User: What surface does this minibinder cover on its target, a Clostridium phosphatase?

Target: MSISKISTIIFDAGGVLLYIKRRRNDIVKELLLSMGYNIDSINNAIMAGNEFDEKYFSNEARIYNWKDEKNWLIGHYNAIAKCVDEKNDYLADKLFMLTFDTYEYVIYPKVIEVLETLKDNYKLGIISNALPSLDWAFDTLGIRKYFDNIIISAYEGVEKPDETIYFSAVDKLGCKFEECIFIDDKIENVQAAEKLGMKGFYLDRKEYTLKAVLDLLDDKFDVA

Starting binder: MRTAQEVLREARRVFRRFVEILGPLQTGDPLDPKMLTLARELKRLAEEAEAAGDNEAAASQVEYMYDLAADSMPVKELEAALQ

Modelled complex:
Amino acid sequence: MSISKISTIIFDAGGVLLYIKRRRNDIVKELLLSMGYNIDSINNAIMAGNEFDEKYFSNEARIYNWKDEKNWLIGHYNAIAKCVDEKNDYLADKLFMLTFDTYEYVIYPKVIEVLETLKDNYKLGIISNALPSLDWAFDTLGIRKYFDNIIISAYEGVEKPDETIYFSAVDKLGCKFEECIFIDDKIENVQAAEKLGMKGFYLDRKEYTLKAVLDLLDDKFDVA
Amino acid sequence: MRTAQEVLREARRVFRRFVEILGPLQTGDPLDPKMLTLARELKRLAEEAEAAGDNEAAASQVEYMYDLAADSMPVKELEAALQ
Repeated sequence: MSISKISTIIFDAGGVLLYIKRRRNDIVKELLLSMGYNIDSINNAIMAGNEFDEKYFSNEARIYNWKDEKNWLIGHYNAIAKCVDEKNDYLADKLFMLTFDTYEYVIYPKVIEVLETLKDNYKLGIISNALPSLDWAFDTLGIRKYFDNIIISAYEGVEKPDETIYFSAVDKLGCKFEECIFIDDKIENVQAAEKLGMKGFYLDRKEYTLKAVLDLLDDKFDVA
Repeated sequence: MRTAQEVLREARRVFRRFVEILGPLQTGDPLDPKMLTLARELKRLAEEAEAAGDNEAAASQVEYMYDLAADSMPVKELEAALQ
């Protein structure tokens, strides 16, 4: 009964479907080096940007949409630019614009294969603790088409493991908790889903590819 | 009518051209009129991507690129060029 009523599979994004290949600070460091700034000035500027972020978010600023994310990043890059080259009025804008369409996200091996296998038999969803810019990555990576709904914590104003985001997901997917498998690489997020009645699957990326999900479903389907 | 994704691909090319012009600018340099032309094109593309209605994420990316380009130009010079 309970296995046979699974209709929906909900994935985390980061650590499950995709990962960060290059961190923003590494990209910025390379750009500033290529512009001729010395490494000590660059390192100090990176720290100034990080310090801005800490203060920005400690002042109860929240990111709900791309305009909020833009406003944060403008301040972040202004802090970097002022520290490394106070007299260059264009530097912050250059850094922001040069990093805008540099996507750091890469799909894990086997993810597309698993999504192709599942798409015709299950509703597929995402719950991700993320900023609006991750939402854009799903189009760039070509994987949005697999999902019936994608929940981004920024848009929701709440994040895993808060139960509210799980309620939002099942409402938008049109399912019940007991009809869902939830896959995440963080145990606290899996445990929160299980408390609500979802079937949780903790994906340890050190041990498994996403094909482990097919093994979980093996009791429901014959092996193809 | 183009999809929002097709519009986004063109918008990325326009935006890169804008950034190429911005890159060598120093404080006190006059703005290149091509920057205003490119920003106007990004605005048109943002409107087209929104009108396509098929991908809000793609449309928001185009609007974001327009917004960045517009913000990088002094308001006074932008307003004068629009006269």

Reply: Mainly helices. Binder helices 1 and 3 cover the target's hydrophobic W66, F96, M97, L98, F100 and W136, bordered by charged residues such as K70, D101 and D139. A binder loop reaches the target's Y90. All structures and binding outcomes here are computed, not measured.

User: Do the binder replacements Q5R and Q61D cost us any binding?

Reply: Yes, a large loss is predicted. Originally, Q5 in helix 1 hydrogen-bonds to the target's D139, and Q61 in helix 3 rests against its W136. The variant has no reliable pose, so contacts cannot show which new charge matters.

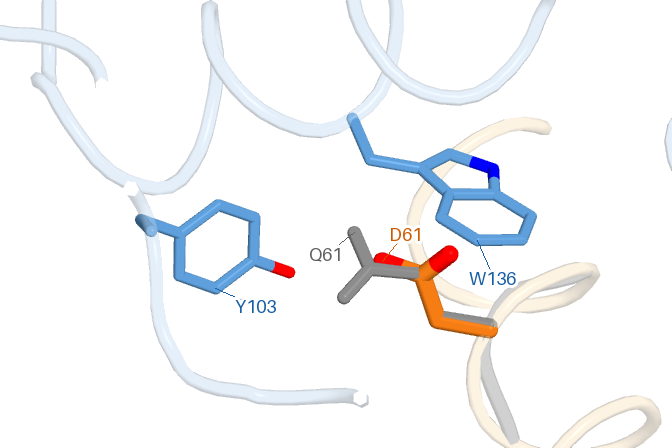
Q61D overlaid on the parent's pose near target Y103 and W136, with the old side chain gray, the new orange and target residues blue. These views use one predicted model apiece and draw its polar contacts as dashes; the text counts only contacts that most of the models share.

User: Rate L25M with A57Y as positive, negative or null for affinity.

Reply: Negative, by prediction. In the loop, M25 still touches the target's Y90 but loses the backbone hydrogen bond to its K94. In helix 3, bulky Y57 meets target D135 and R144, giving up alanine's backbone bond to W136. Either loss could contribute.

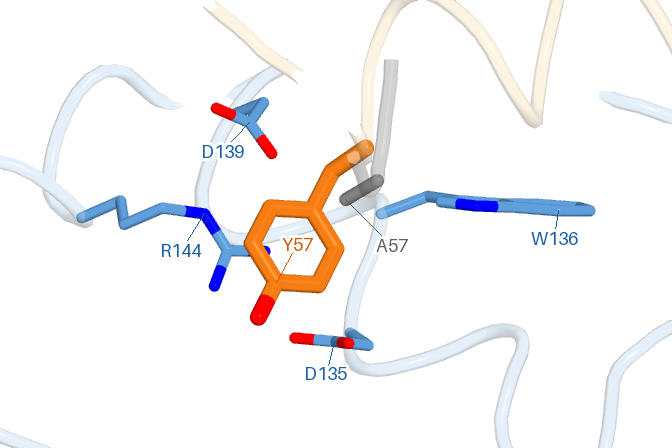
A57Y beside target D135, W136, D139 and R144.

User: Say whether Q5L with Q61H raises binding.

Reply: It does in the model, and this variant becomes the parent sequence. L5 lies against the target's D139 instead of hydrogen-bonding to it. H61 keeps target W136, adds contact with F100 and hydrogen-bonds to D101. A compact polar ring plausibly suits this border between aromatic and acidic residues, though the replacements share the credit.

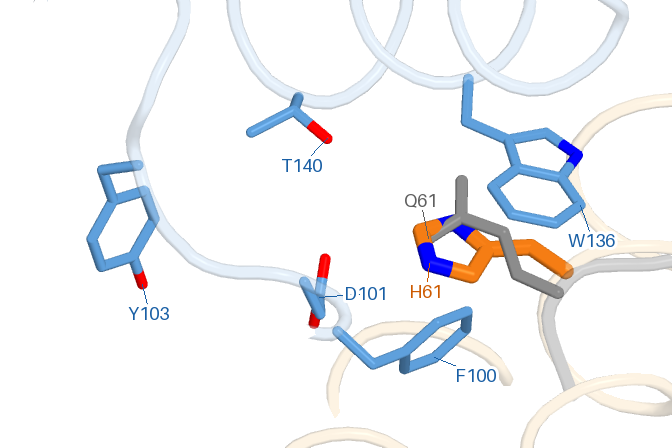
Q61H among target F100, D101, Y103, W136 and T140.

User: Is there a binding cost to Y64H?

Reply: Yes, predicted binding falls. Y64 in helix 3 contacts the target's W66, K70, F96, F100 and W136. Histidine gains a hydrogen bond to W66 but loses K70 and F96, while binder S60, E63 and D67 also shed tryptophan contacts. This hydrophobic patch may disfavor a polar ring.

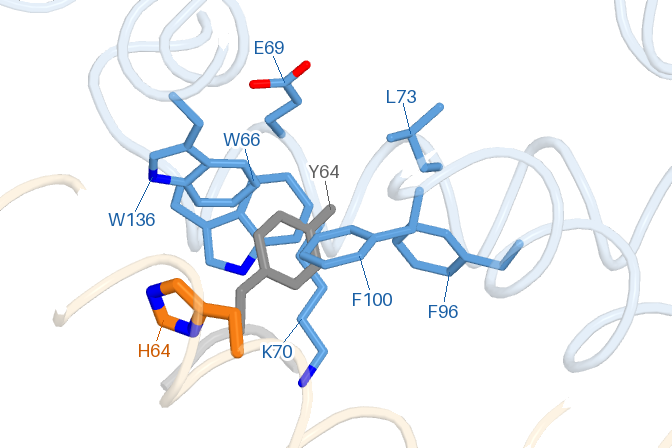
Y64H with target W66, K70, F96, F100 and W136.

User: How would you rate L68E with S72L?

Reply: Strongly negative for predicted affinity. E68 forms a salt bridge with the target's K70, but puts a charge against F96, M97 and F100, probably a costly place to shed water. Loop residue 72 shifts from target D93 to M97, and binder A57 and S60 lose their hydrogen bonds to target W136. Neither replacement is isolated.

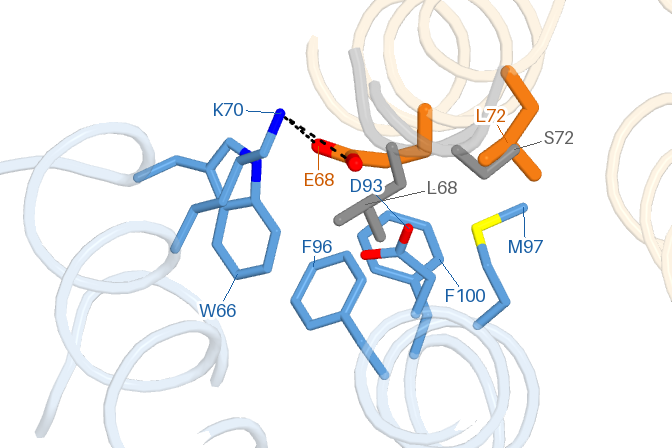
L68E and S72L near target K70, D93, F96, M97 and F100.

User: Does L25M with A69S raise binding?

Reply: It doesn't; predicted binding is about flat, and the parent sequence stays. M25 now keeps both target Y90 and the backbone bond to K94. Position 69 in helix 3 only grazes target M97 either way. This hints that A57Y caused the earlier loss, although the parent sequence differs.

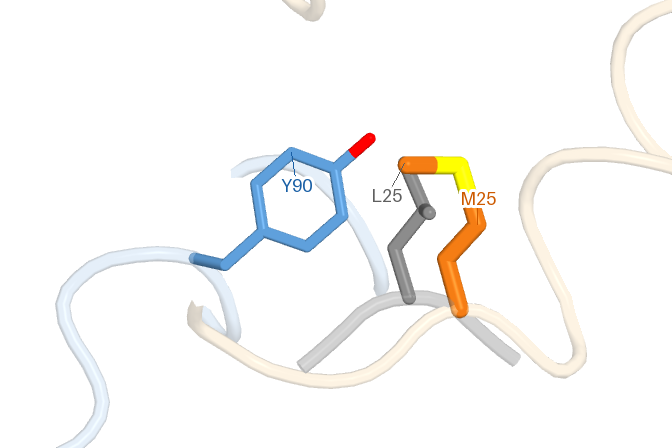
L25M beside target Y90.

User: Do Y64L and D67E cost us anything?

Reply: No, the pair gains predicted binding and is carried forward. L64 loses the target's F96 but keeps W66, K70, F100 and W136, so a nonpolar side chain seems to serve without a ring. Longer E67, also in helix 3, retains target W66 and the K70 salt bridge while adding one to K67. Their separate effects are unknown.

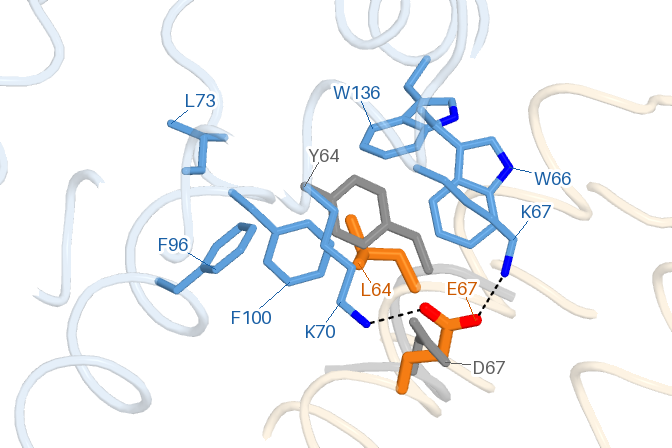
Y64L and D67E facing target W66, K67, K70, F100 and W136.

User: Positive, negative or null for M73K?

Reply: Positive in the prediction, and it joins the parent sequence. M73 in helix 4 has no lasting target contact. Lysine lies against the target's D89 and Y90, with a backbone hydrogen bond to D93, and binder P74 and E77 now engage Y90 too. Positive charge probably suits this acidic edge, though no salt bridge appears.

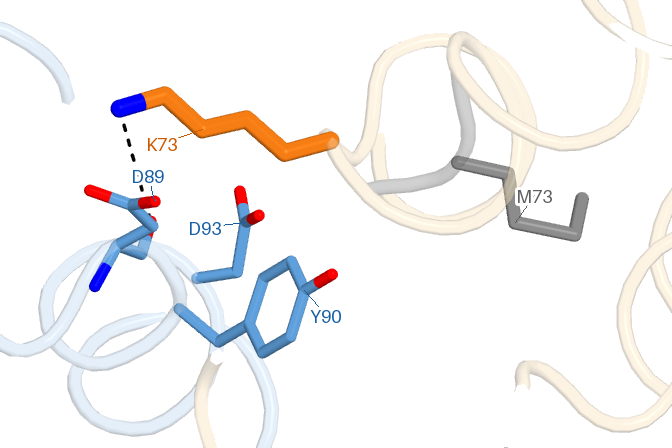
M73K near target D89, Y90 and D93.

User: Say whether A58K with E77M raises binding.

Reply: It doesn't; it lowers predicted binding. A58 in helix 3 hardly reaches the target's D139, whereas K58 forms a salt bridge with it, and binder L5 loses its contact there. M77 gives up glutamate's hydrogen bond and packing with target Y90. Those losses may outweigh the new bridge.

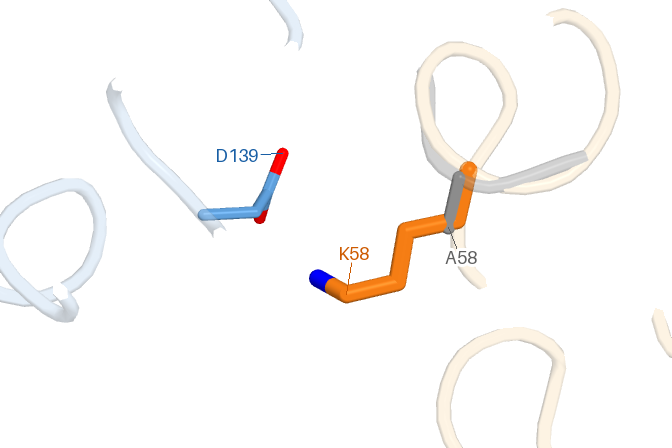
A58K beside target D139.

User: Is any binding lost with A57G and P74D?

Reply: Yes, a great deal in the model. G57 loses the backbone hydrogen bond to the target's W136, and D74 abandons proline's contact with target Y90. Binder G23 and T27 also lose hydrogen bonds. Glycine may loosen helix 3, and nearby target acids may repel aspartate; either could be responsible.

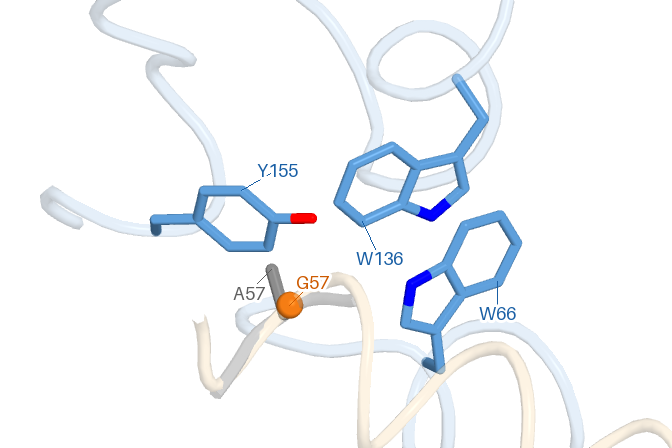
A57G near target W66, W136 and Y155, with the old binder overlaid on the new pose.

User: Rate F18H for affinity.

Reply: Strongly negative, as modelled. F18 in helix 1 rests on the target's M97, and with histidine no dependable pose emerges. A polar ring probably disrupts that hydrophobic contact or the binder's own packing.

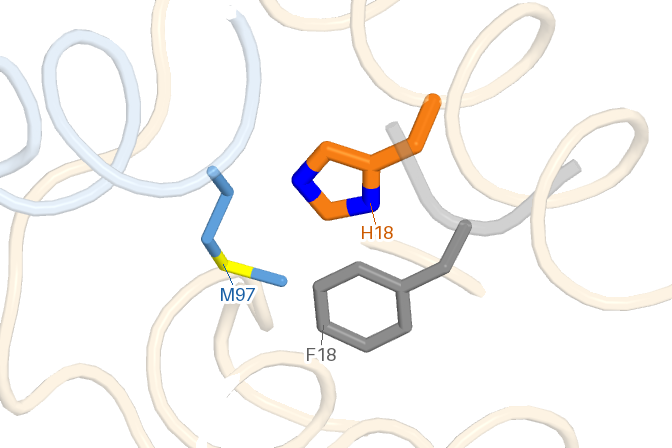
F18H overlaid on the parent's pose beside target M97.

User: Does binding rise with L31Y and E67Q?

Reply: No, predicted binding drops sharply. In the loop, L31 only brushes the target's Y90, while Y31 packs and hydrogen-bonds there. Q67 keeps target W66 but trades the K67 and K70 salt bridges for a hydrogen bond to K70. Binder L25, T27 and H61 lose hydrogen bonds, so a disturbed loop could matter as well as the missing charge.

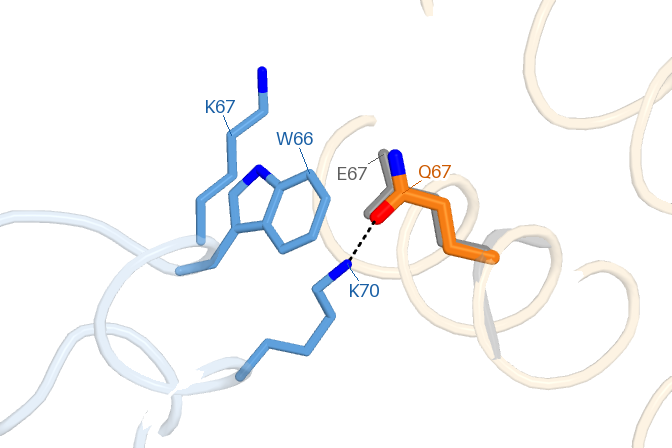
E67Q facing target W66, K67 and K70.

User: Does G23F carry a binding cost?

Reply: No, predicted binding holds, and the parent sequence stays. F23 in helix 1 keeps the backbone bond to the target's K94 and adds contact with M35 and L98. The contacts don't explain why that brings no gain.

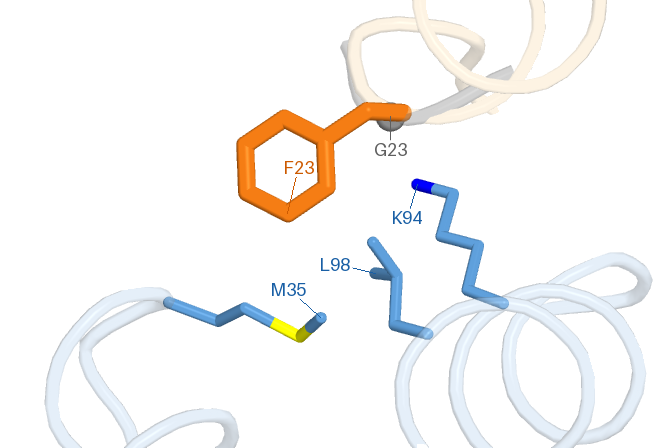
G23F with target M35, K94 and L98.

User: What rating does H61R get?

Reply: Negative for predicted affinity. Arginine keeps target W136, turns histidine's hydrogen bond with D101 into a salt bridge, and hydrogen-bonds to T140. However, binder S60 switches its hydrogen bond from target W136 to W66, which binder E63 and E67 stop touching. The longer side chain may displace helix 3.

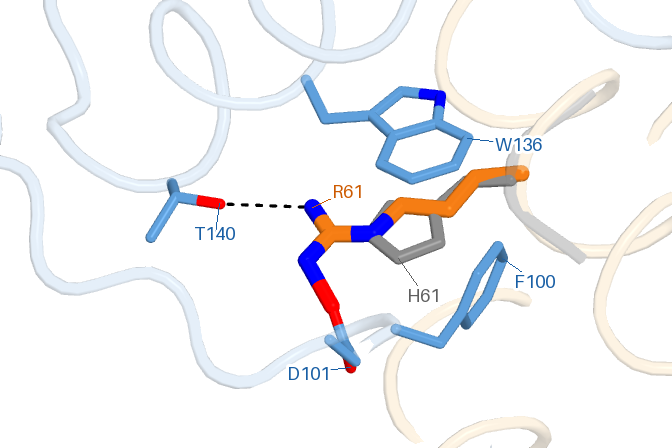
H61R among target F100, D101, W136 and T140.

User: Say whether E67F with E77M raises binding.

Reply: It doesn't; modelled binding is roughly level, so neither is kept. F67 lies against the target's K70, losing W66 and both salt bridges, and M77 scarcely reaches target Y90. Neither glutamate therefore looks essential. That casts suspicion on A58K and L31Y in the earlier pairs, although F67 could be compensating here.

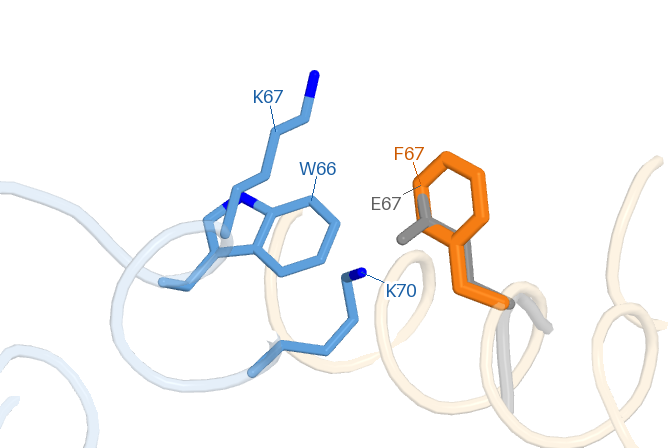
E67F near target W66, K67 and K70.

User: Which design comes out best overall?

Reply: The parent sequence carrying Q5L, Q61H, Y64L, D67E and M73K. It is predicted to bind far better than the start, with a confidently modelled interface.

Final binder: MRTALEVLREARRVFRRFVEILGPLQTGDPLDPKMLTLARELKRLAEEAEAAGDNEAAASHVELMYELAADSKPVKELEAALQ

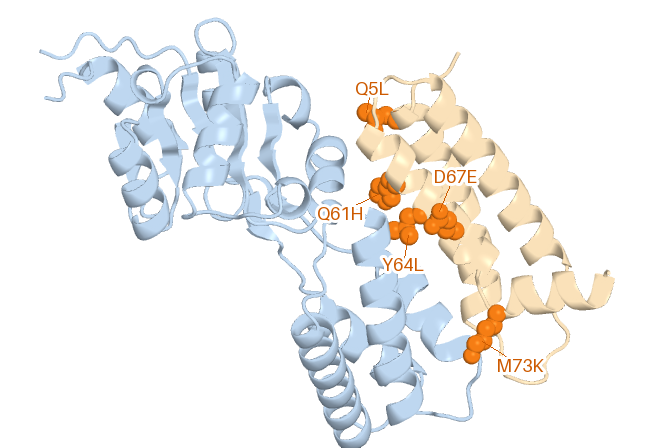
The final complex, with the target pale blue, the binder pale orange and changed side chains as orange spheres.

User: What does this target want from a binder?

Reply: The predictions favor a hydrophobic center: binder F15, F18, V19, L22 and L68 around the target's M97, and L64 against its W66, F100 and W136.

At the rim, they favor histidine at binder 61 beside target D101, accompanied by L5, and lysine at 73 by the target's D89, Y90 and D93. Glutamate at binder 67 complements target K67 and K70, though phenylalanine appears tolerated. The best design also retains A57, P74 and backbone hydrogen bonds from binder 23 and 25 to target K94.

They disfavor histidine at binder 18 or 64 and arginine at 61. With less certainty, since these come in pairs, avoid acids at 61, 68 or 74, glycine or tyrosine at 57, lysine at 58 and tyrosine at 31. An added salt bridge does not by itself promise better predicted binding, especially when neighboring contacts give way.